# Designing a minibinder for a Paenibacillus HTH LytTR-type domain-containing protein

Target sequence: MNIQLVHNRLIIAKRDQIVYLDLSEIIFIERIGQKTLIHTDTQEIYVYVSLKDLMGILPDMFVRSHKSFIVNVFNLKELNFFNRNTYEAYYKNRKTALVSKRVIRQSITLNQVGTQ

Starting binder: GAVALQILGISRYLKRRNPELNEELNAAFQGLKDPTPEEEEELSKAAEKVLRAIMNGEDVTEPVKKLIAAGRRIKRAAEERRRRQ

Backbone model:
């Protein structure tokens, strides 16, 4: 396993470096092909770990918001319409992540804020 | 919107650690519909305080109770507005 969580930091062991990343810096994570891209406001860190495996190590404030995204709800400020099944979360530096309406509707813990 | 995902994350945190408080949280937000933008901001700020406590490893009981109280109050206000329309 080349990724582990220690004291709110992801430790990412790559071939020729070790990356230390505070969870608070992560805004969302997206899947692109066989690569997973961890986003901060200013960085993109590629890893070769599935979103499913990441959900197994990330704390509860990270939500699998879409088949291709994990969102850190601490940094989440607004959702906008994307299409009839999907919202779009906006972040700094033109970064966006997707949130499916199904995830919001199927949450038994929220029972569904708002008209959307 | 965004508050819904914040509440989901908080509820996942509480489910194993304080199930009774989690039940209160879920009940407070169950059926909340059409909060005003000001109400939504108030809920988001209260949720952020809980999330910050989680991130810092601090006791979450007081901020969760405040979030619950805000949810109950705003839900009552939203229901009252719908009955007058």
């Amino acid at each position: 396993m080349n990724i582990q969580l220690v004291h709110n930091r992801l430790i990412i062991a790559k071939r020729d470096q070790i990356v230390y990343l505070d969870l608070s810096e992560i805004i969302f994570i997206e899947r692109i092909g066989q690569k997973t891209l961890i986003h901060t406001d200013t960085q993109e860190i590629y890893v070769y770990v599935s979103l499913k495996d990441l959900m197994g190590i990330l704390p509860d404030m990270f939500v699998r918001s879409h088949k291709s995204f994990i969102v850190n709800v601490f940094n989440l400020k607004e959702l906008n319409f994307f299409n009839r099944n999907t919202y779009e979360a906006y972040y700094k530096n033109r970064k966006t992540a997707l949130v499916s309406k199904r995830v919001i509707r199927q949450s038994i813990t929220l029972n569904q804020v708002g008209t959307q | 919107g965004a508050v819904a995902l914040q509440i989901l994350g908080i509820s996942r945190y509480l489910k194993r650690r304080n199930p009774e408080l989690n039940e209160e949280l879920n009940a407070a937000f169950q059926g909340l519909k059409d909060p005003t933008p000001e109400e939504e901001e108030e809920l988001s700020k209260a949720a952020e305080k809980v999330l910050r406590a989680i991130m810092n490893g601090e006791d979450v009981t007081e901020p969760v109770k405040k979030l619950i109280a805000a949810g109950r109050r705003i839900k009552r206000a939203a229901e009252e507005r719908r009955r007058r329309q």

All structures and outcomes here come from model predictions, and none has been measured in an experiment.

## L5F, R16Q and F29R

What L5F, R16Q and F29R do to predicted binding is weaken it. In the starting binder, Leu5 on helix 1 rests against the target's Leu76, Val99 and Ile104, Arg16 forms a salt bridge with target Asp60, and Phe29 grazes target Leu110. The variant cannot be placed reliably. A rigid ring at position 5 or the missing positive charge at 16 could be responsible.

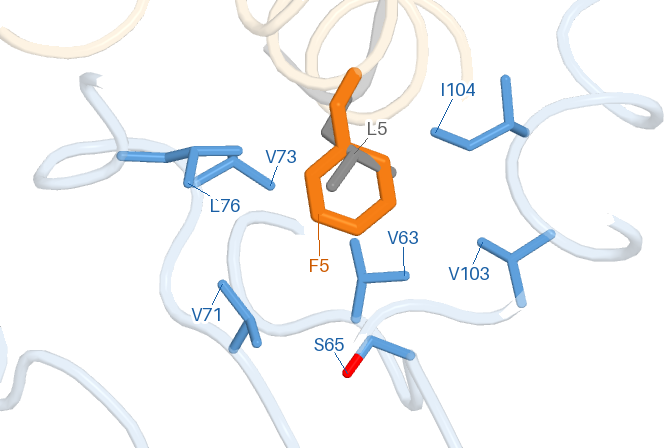
L5F, with the old side chain in gray, the new one in orange and target residues, including Leu76 and Ile104, in blue. Here and below, any dashes link polar atoms that lie close in one sampled model; a bond that most other predictions lack is treated as absent in the text.

## I7V

Computationally, the binder carrying I7V binds comparably to the starting design. Ile7 only brushes target Leu110, and the shorter valine makes no lasting contact, so there is probably little to lose. A hydrogen bond from the backbone of binder Met55 to target Asn8 also disappears, at no evident cost. The starting binder remains the working design.

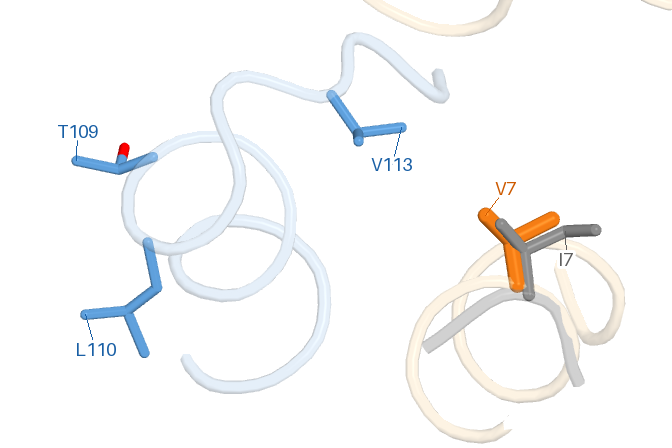
I7V beside target Thr109, Leu110 and Val113.

## L5F, N26D and F29L

The model suggests that L5F, N26D and F29L leave affinity lower than before. Again, no trustworthy pose emerges. The binder's Asn26 and Phe29, on helix 2, hardly reach the target to begin with. Suspicion therefore falls on phenylalanine at position 5, common to both weakened variants, though it is never tested alone.

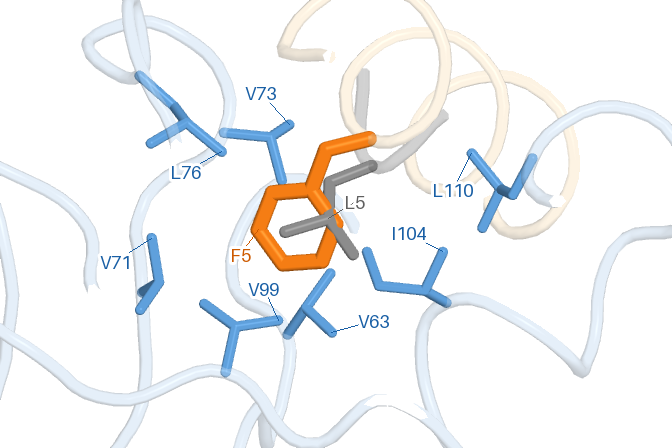
L5F among target Val63, Leu76, Val99 and Ile104.

## A2V, E48Q and N56D

Carrying A2V, E48Q and N56D, the binder is predicted to be stronger and becomes the working design. Ala2 touches only target Leu76, while the larger valine also reaches Lys77 and Glu78. On helix 3, Gln48 trades glutamate's salt bridge with target Lys77 for a hydrogen bond to the backbone of target Phe74. Position 56 makes no regular contact either way. Broader packing and the new bond may both help.

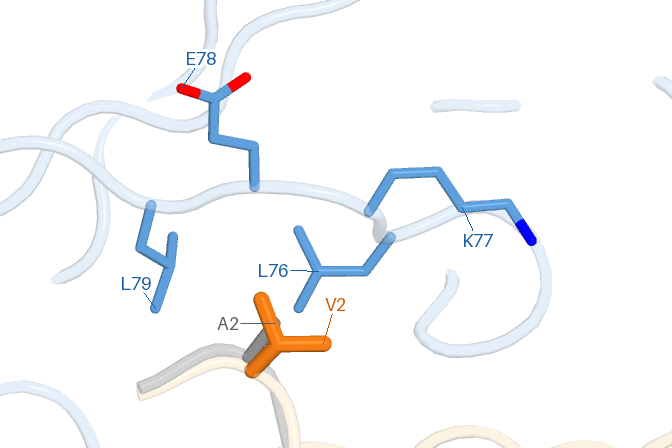
A2V next to target Leu76, Lys77 and Glu78.

## A4Y, G9A and A77L

What A4Y, G9A and A77L do to modelled binding is strengthen it, and all are kept. Ala4 lies against target Leu110, whereas tyrosine meets Ile108. Gly9 skims target Asp60, but alanine sets its methyl group against Val73 and may also steady helix 1. Position 77 stays clear of the interface. Binder Gln6 and Asn26 gain contacts with target Val73 and Leu110, respectively. No single replacement can claim the gain.

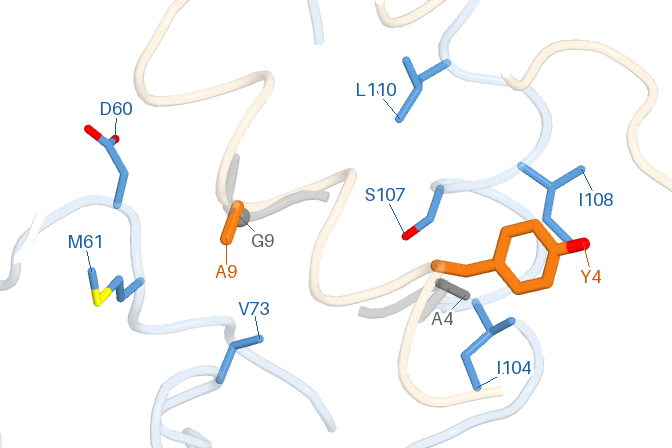
A4Y and G9A with target Val73, Ile108 and Leu110.

## R12V and R17S

Computationally, the binder carrying R12V and R17S compares very unfavorably with the working design. Binder Arg12 leans on target Asp60 and hydrogen bonds to the backbone of Phe62, while Arg17 forms a salt bridge with the same aspartate. Valine and serine lack both the reach and the charge, which may be why the model finds no convincing way to dock this variant.

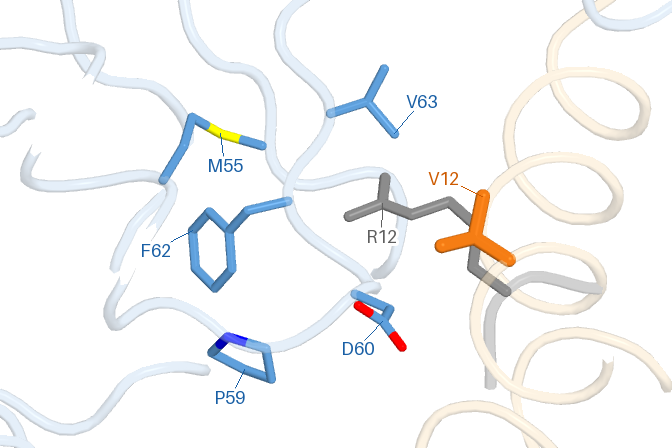
R12V near target Asp60 and Phe62.

## L5M

The model suggests that L5M leaves affinity higher than before, and it joins the working design. Methionine keeps leucine's contacts with target Leu76, Val99 and Ile104 and adds Val63 and Val73. Its flexible, unbranched chain probably fits this hydrophobic pocket more fully. The gain belongs to this replacement alone, and comes despite binder Asn26 parting from target Leu110.

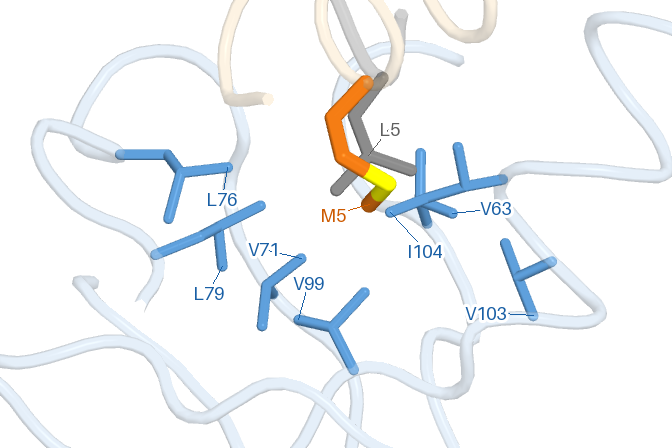
L5M among target Val63, Leu76, Val99 and Ile104.

## L8M, Q30L and L51F

Carrying L8M, Q30L and L51F, the binder is expected to be far weaker than the working design. Met8 keeps leucine's contacts with target Val63 and Ser107 and adds Leu110. Leu30 settles against target Gln112, which glutamine only grazes. Phe51 meets target Met61, Val73 and Phe74, just as leucine does. However, binder Ala9 loses target Val73 and binder Ile54 loses target Met61, so the new side chains may disturb their neighbors' fit.

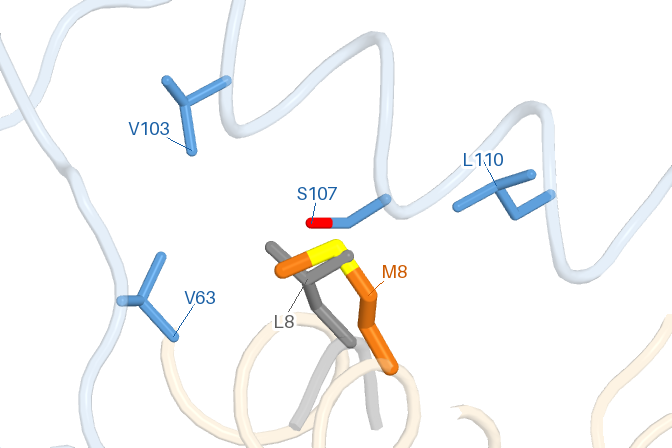
L8M beside target Val63, Ser107 and Leu110.

## V2P, Q48E and L77E

What V2P, Q48E and L77E do to predicted binding is weaken it sharply. Pro2 keeps target Leu76 but touches Lys77 in place of Glu78. Glu48 regains the salt bridge with target Lys77 and gives up the bond to Phe74's backbone. Binder position 77 remains out of contact. These modest shifts do not readily explain so large a drop.

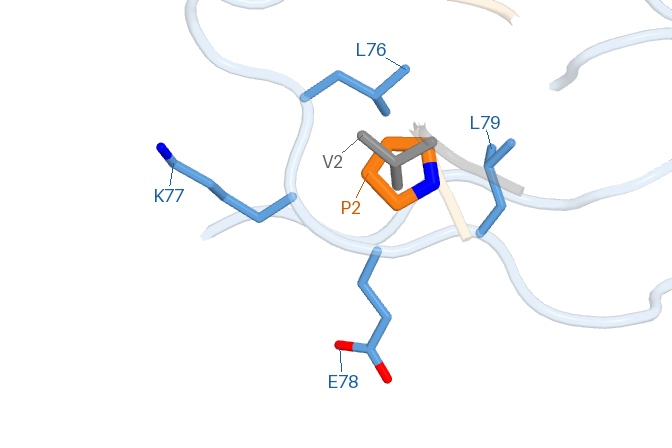
V2P next to target Leu76, Lys77 and Glu78.

## N26I, R52W and M55T

Computationally, the binder carrying N26I, R52W and M55T binds much less favorably than the working design. Ile26 retains target Asn111 and adds Leu110, and Trp52 lies against target Phe74 as arginine does. The clear loss is at binder Met55, which covers target Ser24, Met61 and Phe74 and bonds through its backbone to Asn8. Threonine only skims Met61 and Phe74, and is probably too short for this patch.

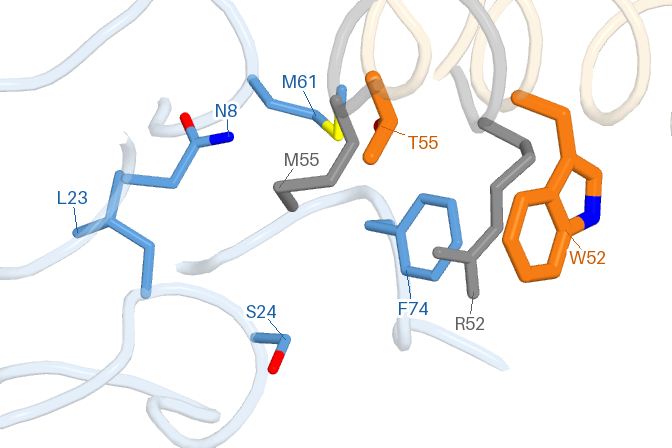
M55T and R52W with target Asn8, Ser24, Met61 and Phe74.

## R12K, Q30G and M55H

The model suggests that R12K, Q30G and M55H leave affinity below that of the working design. Lys12 still contacts target Asp60 and bonds to Phe62's backbone, and position 30 stays marginal, now near target Ile108. His55 retains target Ser24 and Phe74 but loses Met61 and the Asn8 bond, while binder Leu8 leaves target Val63 and Ser107. A polar ring may be a poor substitute for methionine.

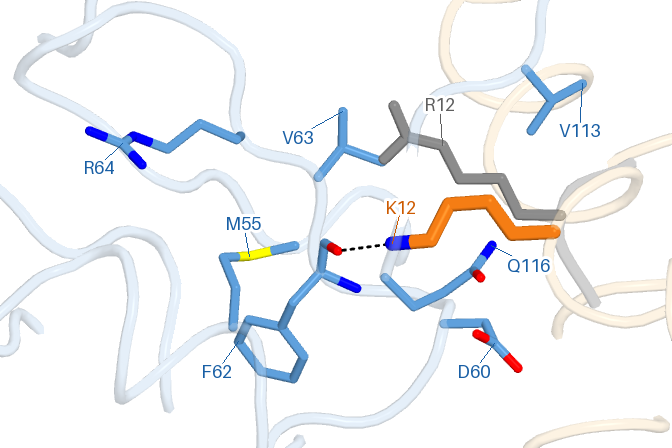
R12K near target Asp60 and Phe62.

## Q30K and Q48E

Carrying Q30K and Q48E, the binder is probably weaker than the working design, by the model's estimate. Lys30 loses glutamine's faint contact with target Asn111 and Gln112. Glu48 again swaps the bond to target Phe74 for the Lys77 salt bridge, and binder Leu51 slips off target Val73. Both returns to glutamate accompany a decline, hinting that glutamine suits position 48 better.

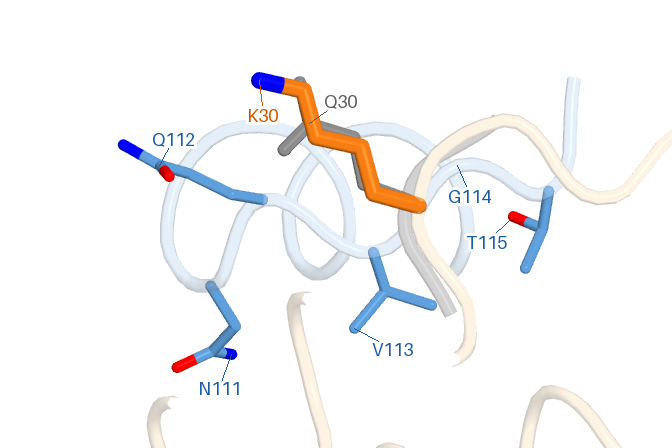
Q30K beside target Asn111 and Gln112.

## Q30A and I54M

What Q30A and I54M do to computed binding is strengthen it, and both enter the working design. In the binder's loop, Ala30 nestles against target Asn111 and Gln112, which glutamine merely brushes. Met54 keeps isoleucine's contact with target Met61. Binder Met55 now reaches target Leu23, although binder Leu8 loses target Val63. A closer fit at either site could explain the gain.

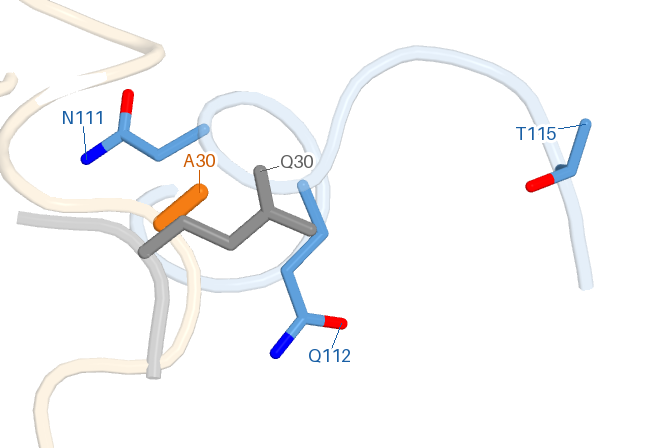
Q30A beside target Asn111 and Gln112.

## M5A and A9E

Computationally, the binder carrying M5A and A9E fares far worse than the working design. Its position on the target becomes uncertain. Binder Met5 by now spans target Val63, Val73, Leu76, Val99, Val103 and Ile104, a pocket alanine would leave largely empty. Glu9 would put a charge where alanine meets target Val73, close to the acidic Asp60. Either could be costly.

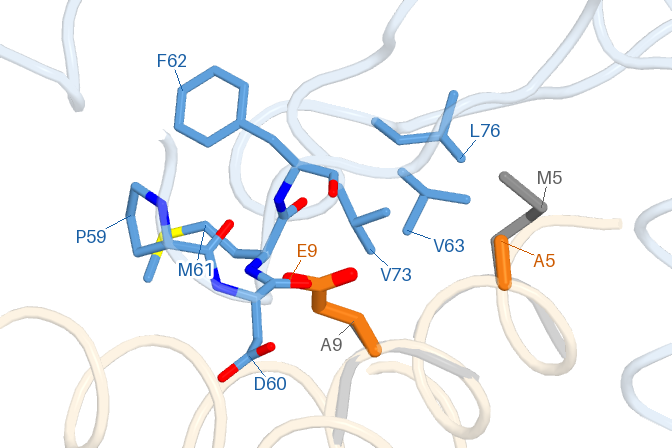
M5A and A9E laid onto the earlier design's pose, with target Asp60, Val63, Val73 and Leu76.

## V2A, Y4A and M5L

The model suggests that V2A, Y4A and M5L, all reversions, leave affinity much lower than before. Ala2 loses target Lys77, and Ala4 loses target Ile108 while keeping its backbone bond to Ser107. Leu5 no longer reaches target Val63, Val73 or Val103. Binder Ala9, Met54 and Met55 also shed contacts, suggesting that the start of helix 1 helps seat the whole interface.

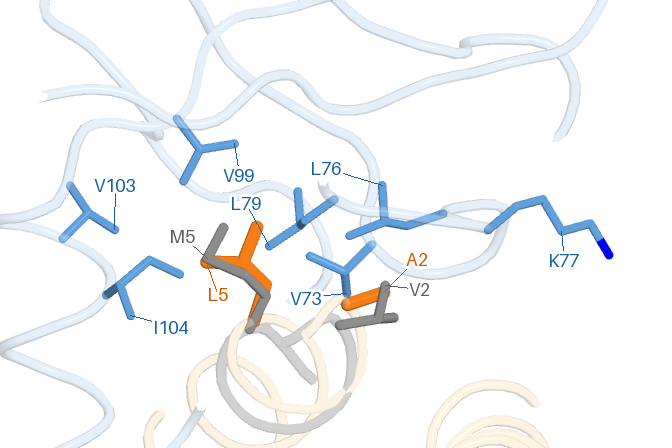
M5L and V2A with target Val73, Leu76, Lys77 and Val103.

## Y4A, R12K and M55H

Carrying Y4A, R12K and M55H, the binder is predicted to be weaker than the working design. The pose shifts, and Ala4 meets target Ile104 and Leu110 instead of Ser107 and Ile108. Lys12 touches target Asp60 but lacks arginine's salt bridge and its bond to Phe62. His55 keeps target Asn8 and Met61 but loses Leu23, Ser24 and Phe74. New contacts from binder Phe29 and Leu32 apparently do not compensate.

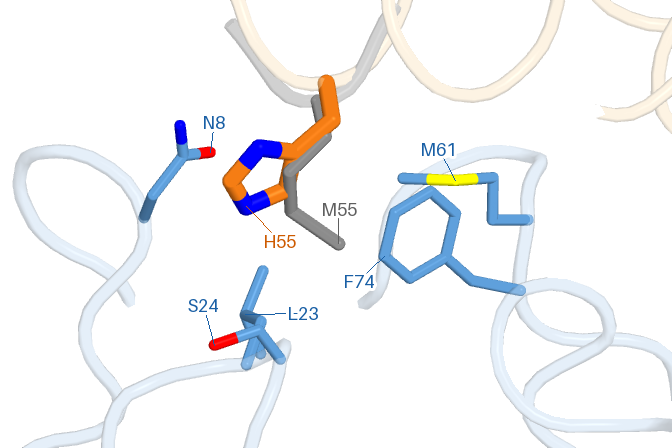
M55H with target Asn8, Leu23, Ser24, Met61 and Phe74.

## F29Y

What F29Y does to predicted binding is leave it about as is, so the working design keeps phenylalanine. Phe29 grazes target Asn111 and tyrosine grazes target Ile108. At the rim of the interface, the added hydroxyl seems to find no useful partner.

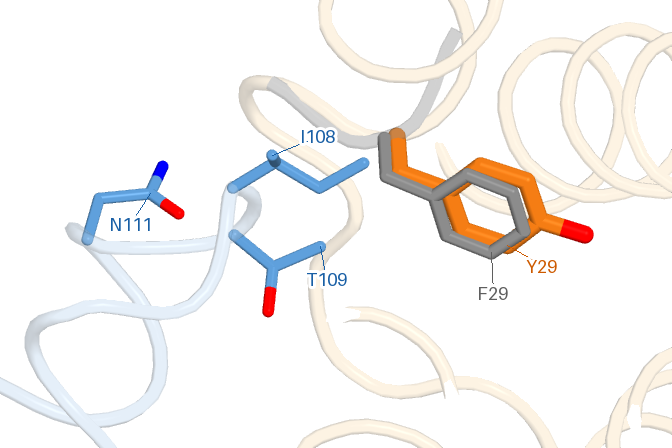
F29Y near target Ile108 and Asn111.

## R12G and Q48R

Computationally, the binder carrying R12G and Q48R compares very poorly with the working design. Gly12 hardly reaches target Asp60, giving up the salt bridge and the bond to Phe62's backbone. Arg48 loses the bond to target Phe74 and finds no other partner, perhaps repelled by target Lys77. Binder Met5, Leu51 and Met55 also lose some packing, as though the polar anchors help hold them in place.

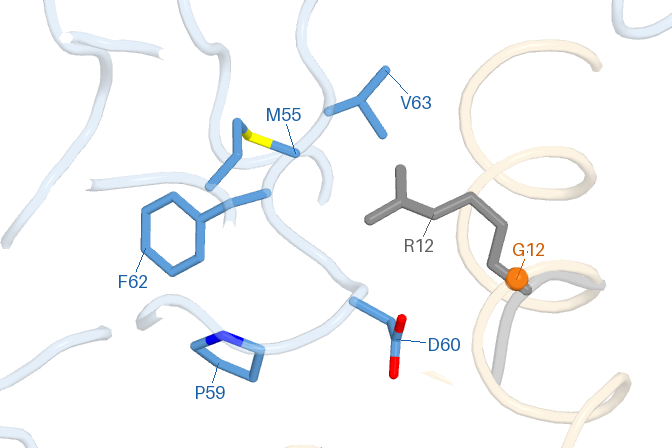
R12G near target Asp60 and Phe62.

## M5W, N26Y and M55L

The model suggests that M5W, N26Y and M55L leave affinity far lower than before. No dependable pose is found. Tryptophan may be too bulky for the pocket binder Met5 fills, echoing the phenylalanine variants. Tyr26 replaces an asparagine resting on target Asn111, and Leu55 may lack methionine's reach toward target Leu23 and Ser24. The effects cannot be separated.

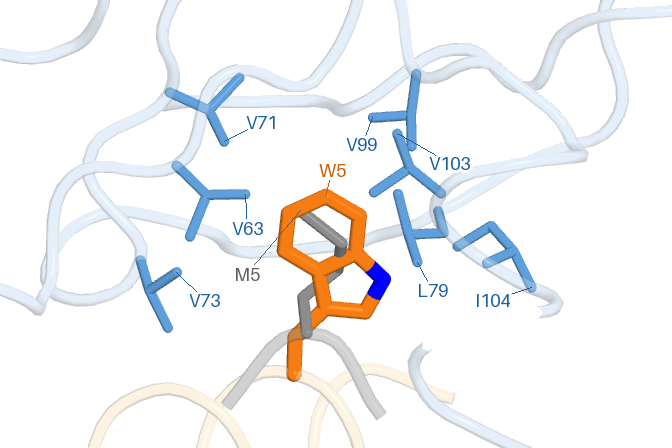
M5W among target Val63, Val73, Val99 and Ile104.

## What the predictions favor

The best design carries A2V, A4Y, L5M, G9A, Q30A, E48Q, I54M, N56D and A77L. It is predicted to bind far better than the starting binder, with a confidently modelled interface.

Final binder: GVVYMQILAISRYLKRRNPELNEELNAAFAGLKDPTPEEEEELSKAAQKVLRAMMDGEDVTEPVKKLIAAGRRIKRLAEERRRRQ

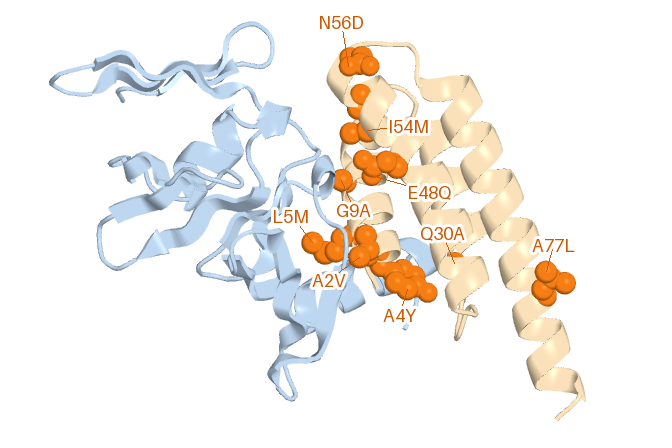
The whole final complex, with the target in pale blue, the binder in pale orange and side chains that differ from the start as orange spheres.

The predictions favor a long, flexible hydrophobic side chain at binder position 5, in the target pocket lined by Val63, Val73, Leu76, Val99, Val103 and Ile104. This is the firmest lesson, since L5M helps on its own. The other preferences are inferred from combined replacements.

On helix 1, the binder's Val2, Tyr4 and small Ala9 extend the packing to target Leu76, Ile108 and Val73, respectively, while Arg12 and Arg17 supply positive charge to target Asp60. On helix 3, nonpolar Leu51, Met54 and Met55 cover the target patch around Met61 and Phe74, and neutral Gln48 bonds to Phe74's backbone. Alanine suits loop position 30, and binder positions 7 and 29 tolerate conservative changes.

The modelled results argue against aromatic or tiny side chains at binder position 5, charge at 9 or 48, removing the arginines at 12 and 17, and shorter or polar substitutes for the binder's Met55.